# Designing a minibinder for a Streptomyces peptidoglycan binding-like domain

The target is a peptidoglycan binding-like domain-containing protein from Streptomyces.

Target sequence: MSMRTKAVLAMTAVALSGGLAAAPAASAATSSAAAAPVGAATTYSCSVYWHETTNYAGYTAGYSWAWNDVVSPGHVGDRTAEVQCLLKFWGYNPGTVDGIYGDKTTAAVKSFQSDNGLTKDGSVGPQTWPVLRAGYKK

Starting 64-residue minibinder: VLSFSELVMRFARLLRESGGKVSDEQIEAFAKMAPPEYAKRRVKFFRRIRKKEAERLAAEAAAQ

The predicted pose of the binder on its target:
């Protein structure tokens, strides 16, 4: 659907931004193998926009339109990338936007929940999605 | 008392219906509809939502 189409455009832009130096992480040992070369990181790009459907309106990165699904630590996939992009949109740091709901993403969700008086459970479900999307049911 | 998710949904709808014209007084009133221990943080988040809406409207106007 068209949400993925916008995400695809953003994905191409991300490839340019990966780099710096820092293969981050990567840690010294791997950095020399990939340090300068193109493609050091493969990540989702984040381009957050306002989206409206018949039933909902809210912000999205185009990777998922979930409003009622629970996305929890350990999840891998597009719904986690959606969470990670929306966290960055609000100024939180989920770590690499790789679709992997790891410790940094969990901590960022908990910080978002704590800052907003939500249950601080580290998962994104029906109580957190509307806040994360700053949206509403139509 | 409303859940915070319901409160955000009501605020977001008001913001859209008003064309982004929600006053600081209205933001404070919304923040008080839920338990008071997070009222300051709710005010901050509603102000951020209003700012994002203003940025979106300005970007749309510039693209026209």

All structures and binding outcomes here are computed rather than measured.

## Helix 1 and its neighbors

What does S5T do in the binder's first helix? The candidate ranks about level with the starting design, which stays the template, meaning the best design so far. Binder Ser5 rests against target Gln127. Threonine adds hydrogen bonds to that residue's side chain and backbone and reaches target Pro130 and Val131, but the extra contacts bring no clear benefit.

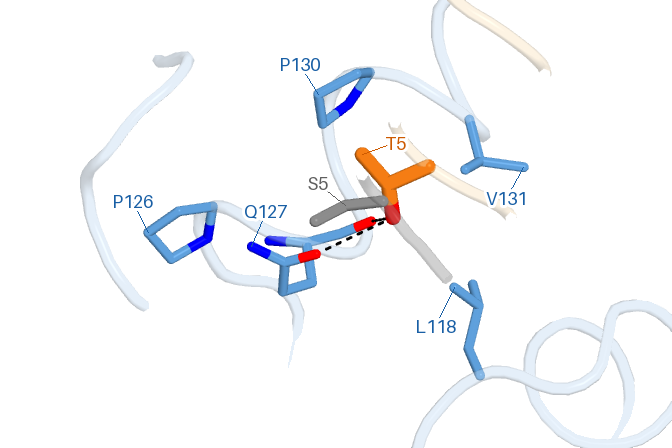
S5T beside target Gln127, Pro130 and Val131, with the old side chain gray, the new one orange and target residues blue. Only one of the repeated predictions is pictured each time, with dashes for its possible hydrogen bonds; the text counts only contacts that most of the models share.

How does A12H fare, two turns along? It ranks far lower. Binder Ala12 sits against target Gly135, whereas histidine meets target Trp50 and Tyr59 and hydrogen bonds to the Ala134 backbone. The binder shifts, and its Phe4, Ser5 and Val8 all lose contacts, suggesting that the ring is too large for the original fit.

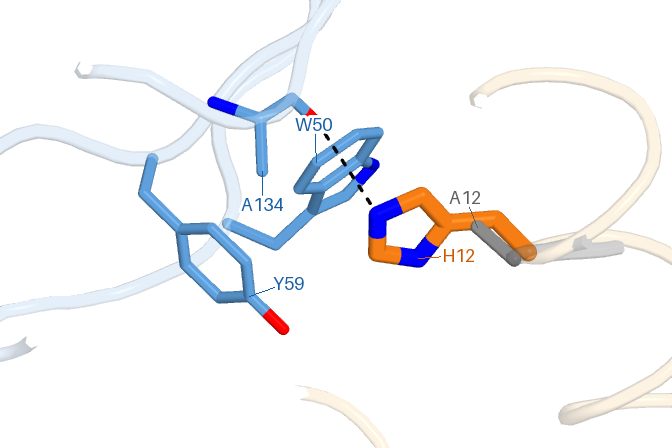
A12H near target Trp50, Tyr59 and Ala134, with the old binder laid onto the new pose.

Does adding a hydroxyl with F4Y matter? Predicted binding is essentially unchanged. Tyrosine keeps the phenylalanine's contacts with target Asn116 and Val131, hydrogen bonds to Asn116 and reaches Leu118. Either ring seems to suit this spot, and the template keeps Phe4.

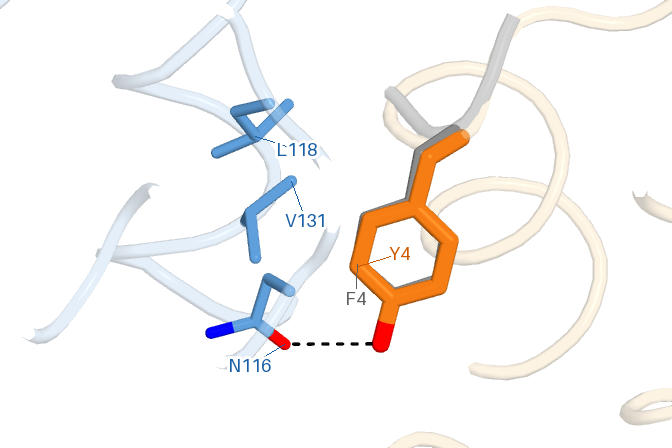
F4Y with target Asn116, Leu118 and Val131.

What happens when S5K+Y38R+R48E+R56Y rearranges the binder's charges? This candidate is predicted to bind more weakly. Binder Lys5 lands near target Lys137, where like charges may repel, and in helix 3, Glu48 lacks the arginine's hydrogen bond to the target's Trp90 backbone. Either could outweigh the gains: binder Arg38 bonds to the backbone of target Ser114, and binder Tyr56 reaches target Tyr49.

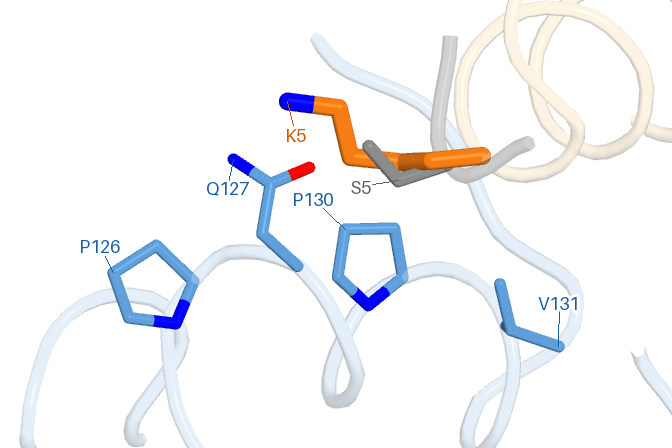
S5K with target Pro126, Gln127, Pro130 and Val131.

Where does R13W+Y38S+F45M+R48E rank? Far lower than the template. Replacing binder Arg13 and Arg48 removes hydrogen bonds to the backbones of target Lys137 and Trp90. The binder's loop also lets go of target Gly117, and its Arg41 loses a salt bridge to target Asp115. Binder Met45 keeps the phenylalanine's neighbors, though without a flat ring to offer them. No single mutation can be blamed.

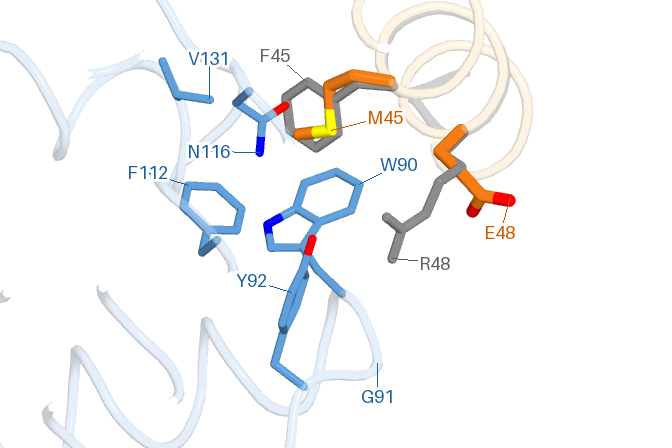
F45M+R48E near target Trp90, Phe112, Asn116 and Val131.

What if the mutations all fall in helix 1, as in F4Y+S5A+R13Y+R16L? Predicted binding is much weaker, and the binder cannot be placed reliably. In the template, binder Arg13 and Arg16 both lie against target Tyr136, with the first bonding to the Lys137 backbone and the second pairing with Glu52. Since F4Y alone is tolerated, suspicion falls on the other mutations or the combination.

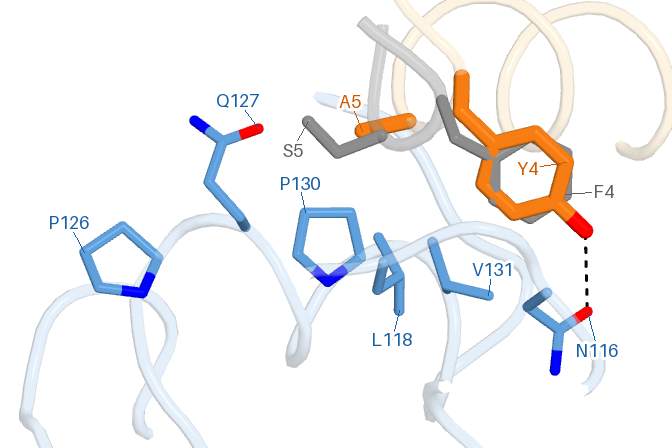
F4Y+S5A near target Asn116, Leu118, Gln127 and Val131.

## Helix 3 and the surface around target Trp90

How about V8Q+R48I+K52F+E53Y? It ranks far lower, with no dependable bound structure. Glutamine puts a polar group where binder Val8 meets the nonpolar target residues Val131 and Ala134. The candidate also replaces binder Arg48 and Lys52, which flank target Trp90, and Glu53, which only grazes target Tyr59. Disturbed packing is plausible, but the cause is unresolved.

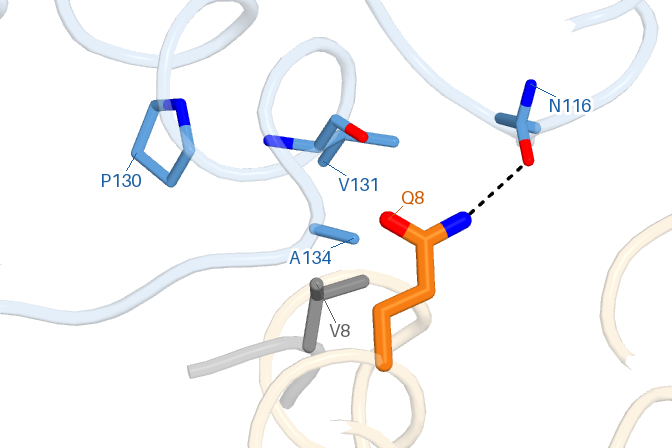
V8Q with target Asn116, Pro130, Val131 and Ala134.

What comes of I49M, a swap of one hydrophobic side chain for another in helix 3? The candidate is predicted to bind more tightly and becomes the template. Binder Ile49 touches target Trp90 and Ala134, while methionine keeps only Ala134, and the salt bridge from binder Arg41 to target Asp115 disappears. These contacts do not explain the gain, though a flexible, unbranched chain may fit with less strain.

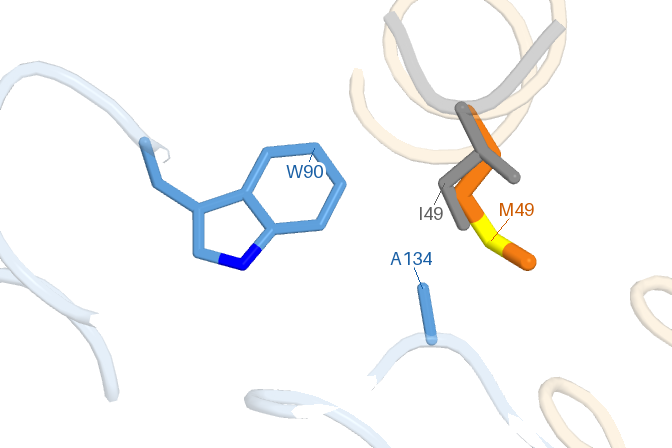
I49M with target Trp90 and Ala134.

With Met49 in place, what is the effect of R41S? The ranking hardly moves, so the template keeps Arg41. That arginine leans on target Asp115 and hydrogen bonds to the Ser114 backbone, while serine bonds to the Asp115 backbone instead. A long, charged side chain appears optional here.

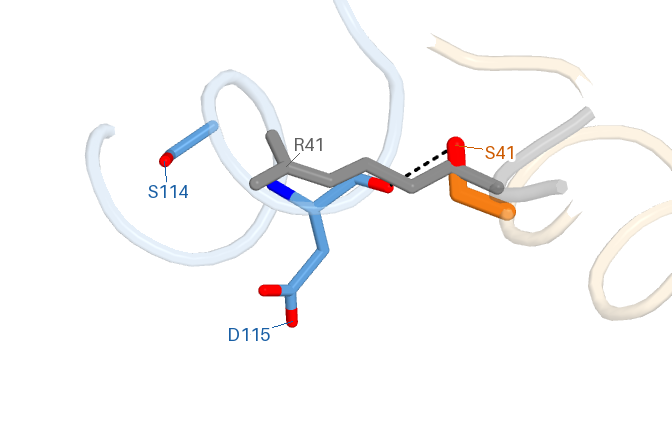
R41S with target Ser114 and Asp115.

And F45H, which exchanges one ring for another? It is predicted to bind far more weakly. Like binder Phe45, histidine sits among target Trp90, Phe112, Asn116 and Val131, and it even adds a hydrogen bond to the Val131 backbone. This largely nonpolar pocket probably favors phenylalanine because burying a smaller, polar ring costs more than the bond repays.

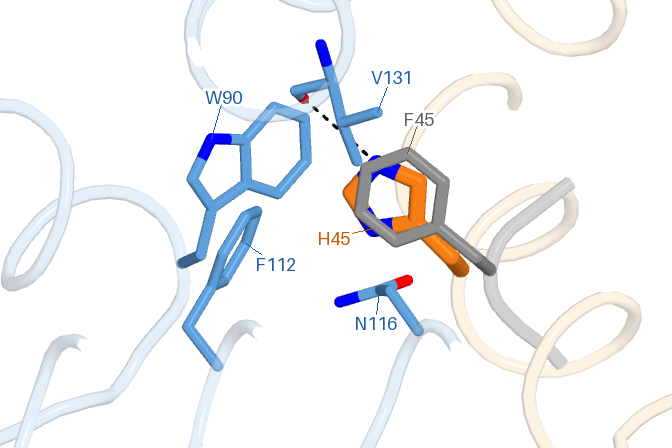
F45H among target Trp90, Phe112, Asn116 and Val131.

## Across both contact helices and the loop

How does S5T+R16Q+Y38Q+R48K compare? It ranks higher, and all four mutations join Met49 in the template. Binder Thr5 adds a bond to the backbone of target Gln127 and reaches Val131, while binder Lys52 now meets target Tyr59. Meanwhile, binder Gln16 gives up the salt bridge to target Glu52, Gln38 only brushes target Gly117, and Lys48 touches target Trp90 without the arginine's hydrogen bond. S5T alone is neutral in the starting design, so the gain belongs to the set.

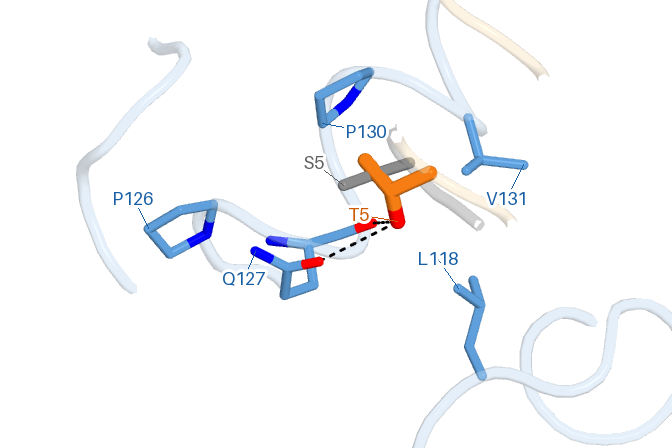
S5T near target Leu118, Gln127, Pro130 and Val131.

What does M9S+Q16W+F45I+K52V do to this template? The candidate ranks far lower, and its position on the target is uncertain. It shortens binder Met9, which lies across target Pro130, Tyr136 and Lys137, and binder Lys52, which spans target Tyr59, Phe89 and Trp90. It also removes the binder's Phe45 ring and adds bulk at position 16, so packing may suffer in several places.

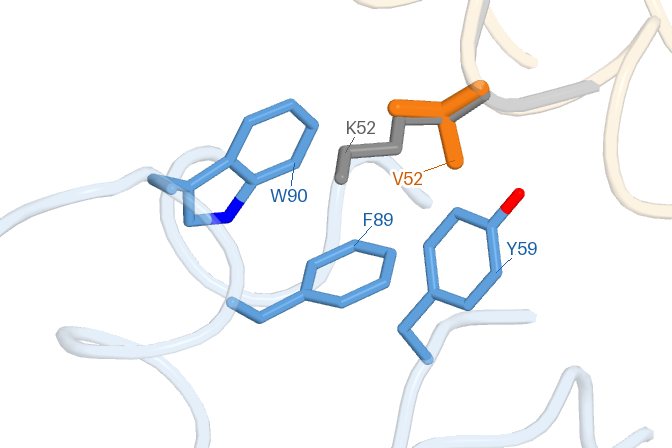
K52V near target Tyr59, Phe89 and Trp90, with the candidate laid onto the template's pose.

What about M9N+Q38E+K48V+K52Y? Much weaker binding is predicted, in a different pose. Binder residues 48 and 52 leave target Trp90 for a patch around Tyr56 and Trp67. Binder Asn9 bonds to the backbone of target Asn116, and Glu38 finds no lasting partner. The new contacts probably reflect the loss of the original fit more than a good alternative site.

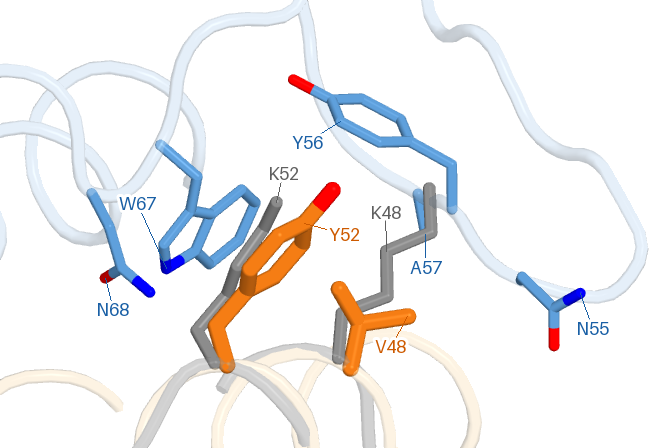
K48V+K52Y near target Tyr56, Trp67 and Asn68, with the old binder laid onto the new pose.

How does R41S behave in the current template? It again ranks about the same and is not kept. This time serine only skims target Asp115 and Asn116, with nothing replacing the arginine's bond to Ser114. That strengthens the inference that this edge of the interface contributes little.

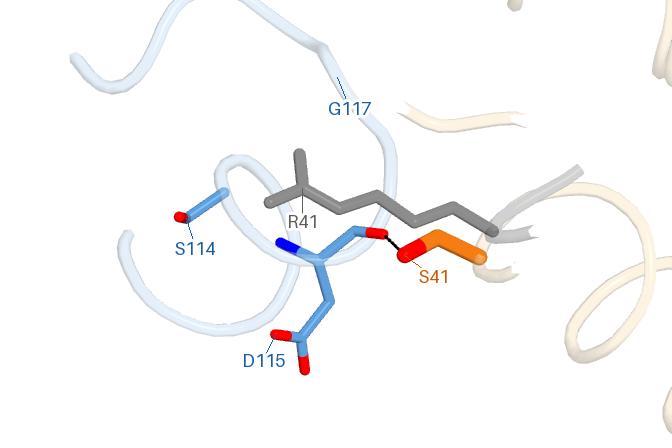
R41S with target Ser114, Asp115 and Gly117.

What follows from R13Y+Q38L+F45A+K52E? The ranking drops steeply, and no trustworthy pose emerges. Alanine cannot fill the space that binder Phe45 occupies, and the side chains of binder Arg13 and Lys52, which bond to the target backbone at Lys137 and Phe89, are gone too. An emptied pocket would fit the F45H result, although this candidate does not isolate it.

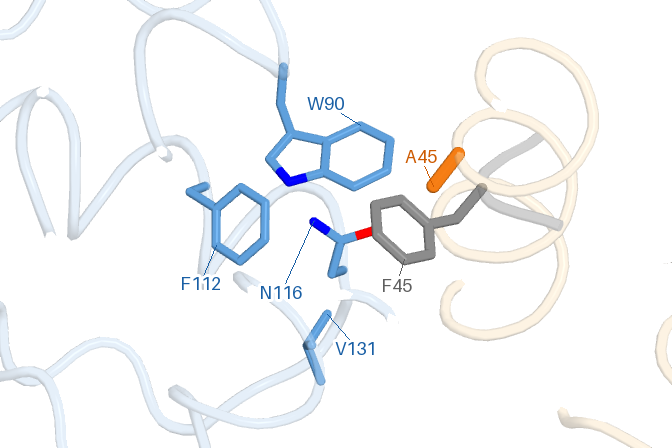
F45A among target Trp90, Phe112, Asn116 and Val131, with the candidate laid onto the template's pose.

## The rim and the center

Does E60L, near the end of helix 3, make a difference? Predicted binding stays about the same, and the template keeps Glu60. Neither side chain holds a steady contact with the target, so the added hydrophobic surface presumably has nothing to bury itself against.

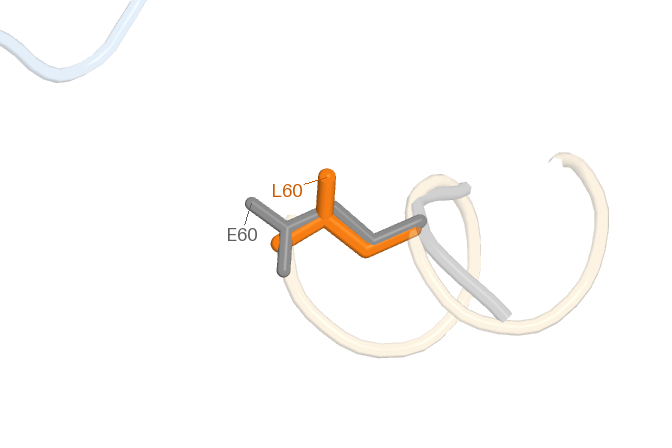
E60L, with no target residue close enough to draw.

Where does S3A+F4W+Q38D+K52I land? It ranks far lower. Binder Trp4 bonds to the backbone of target Asn116 and reaches Leu118, but loses Val131. Binder Ile52 keeps the lysine's aromatic neighbors without its bond to the target's Phe89 backbone. Positions 3 and 38 lose only glancing contacts, making the other mutations likelier causes. New contacts from binder Lys48 and Arg56 do not compensate.

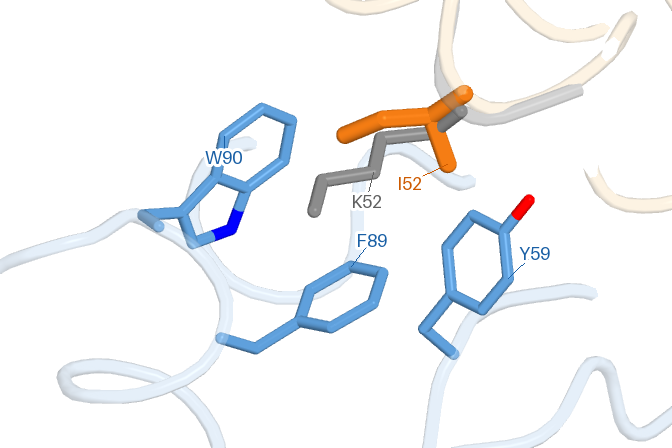
K52I with target Tyr59, Phe89 and Trp90.

What does M9Y change by putting a ring in helix 1? The candidate is predicted to bind more weakly. Tyrosine meets target Pro130, Tyr136 and Lys137, just as methionine does. Nearby, binder Thr5 loses target Val131 while binder Val8 gains target Ala134. The rigid ring may nudge the helix, but the contacts offer no clear explanation.

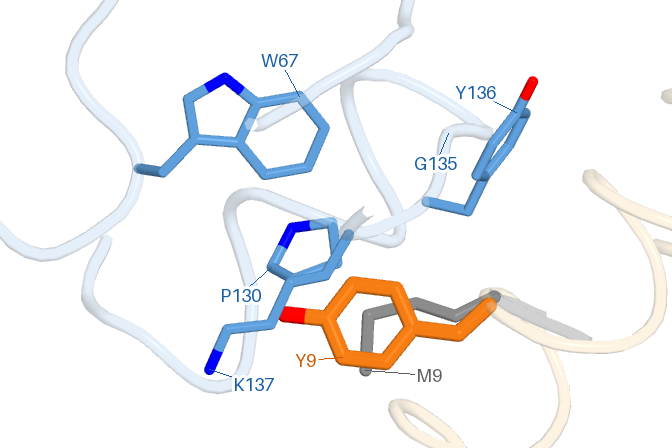
M9Y near target Pro130, Gly135, Tyr136 and Lys137.

How does helix 3 respond to R41P+F45Q+M49L+E53A? This candidate ranks far lower. Binder Gln45 bonds to target Asp115 and Asn116, abandoning Trp90, Phe112 and Val131. Binder Pro41 loses touch with the target and may distort the helix, while Leu49 regains target Trp90 and Ala53 stays marginal. Despite new hydrogen bonds from binder Gln16 and Arg56, the vacated pocket plausibly contributes to the drop.

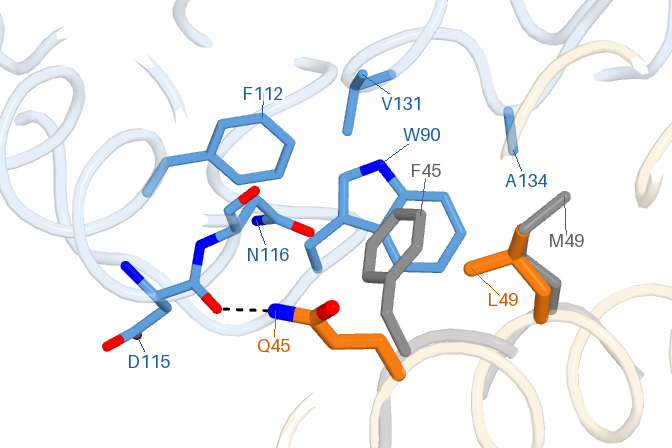
F45Q+M49L near target Trp90, Phe112, Asp115, Asn116, Val131 and Ala134.

## What this target wants from a binder

The best design carries S5T+R16Q+Y38Q+R48K+I49M. It ranks higher than the start and has a confidently predicted interface.

Final sequence: VLSFTELVMRFARLLQESGGKVSDEQIEAFAKMAPPEQAKRRVKFFRKMRKKEAERLAAEAAAQ

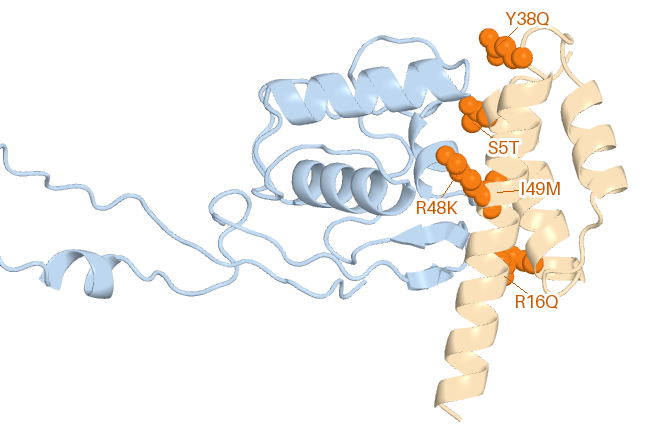
The final complex, with the target pale blue, the binder pale orange and side chains that differ from the start as orange spheres.

The predictions favor a nonpolar aromatic ring at binder position 45, set among target Trp90, Phe112, Asn116 and Val131. Every candidate that replaces this phenylalanine ranks far lower, including the one with histidine as its only mutation. One turn along, methionine is preferred to isoleucine at 49, against target Ala134. Long, positively charged side chains at 48 and 52 appear to suit the surface around target Trp90, though that evidence comes only from combined mutations.

On helix 1, the predictions favor phenylalanine or tyrosine at 4, serine or threonine at 5, methionine over tyrosine at 9, and a small alanine at 12, facing target Gly135. Binder Val8 and Arg13 seem worth keeping, although neither is tested alone. Positions 41 and 60 tolerate the single mutations tried, and the best design manages without a salt bridge from 16.

The changes to avoid, by these predictions, are bulk at 12, a polar or smaller side chain at 45 and possibly positive charge at 5, near target Lys137. Extra hydrogen bonds alone bring little predicted benefit, while well-fitted nonpolar packing appears to count for more.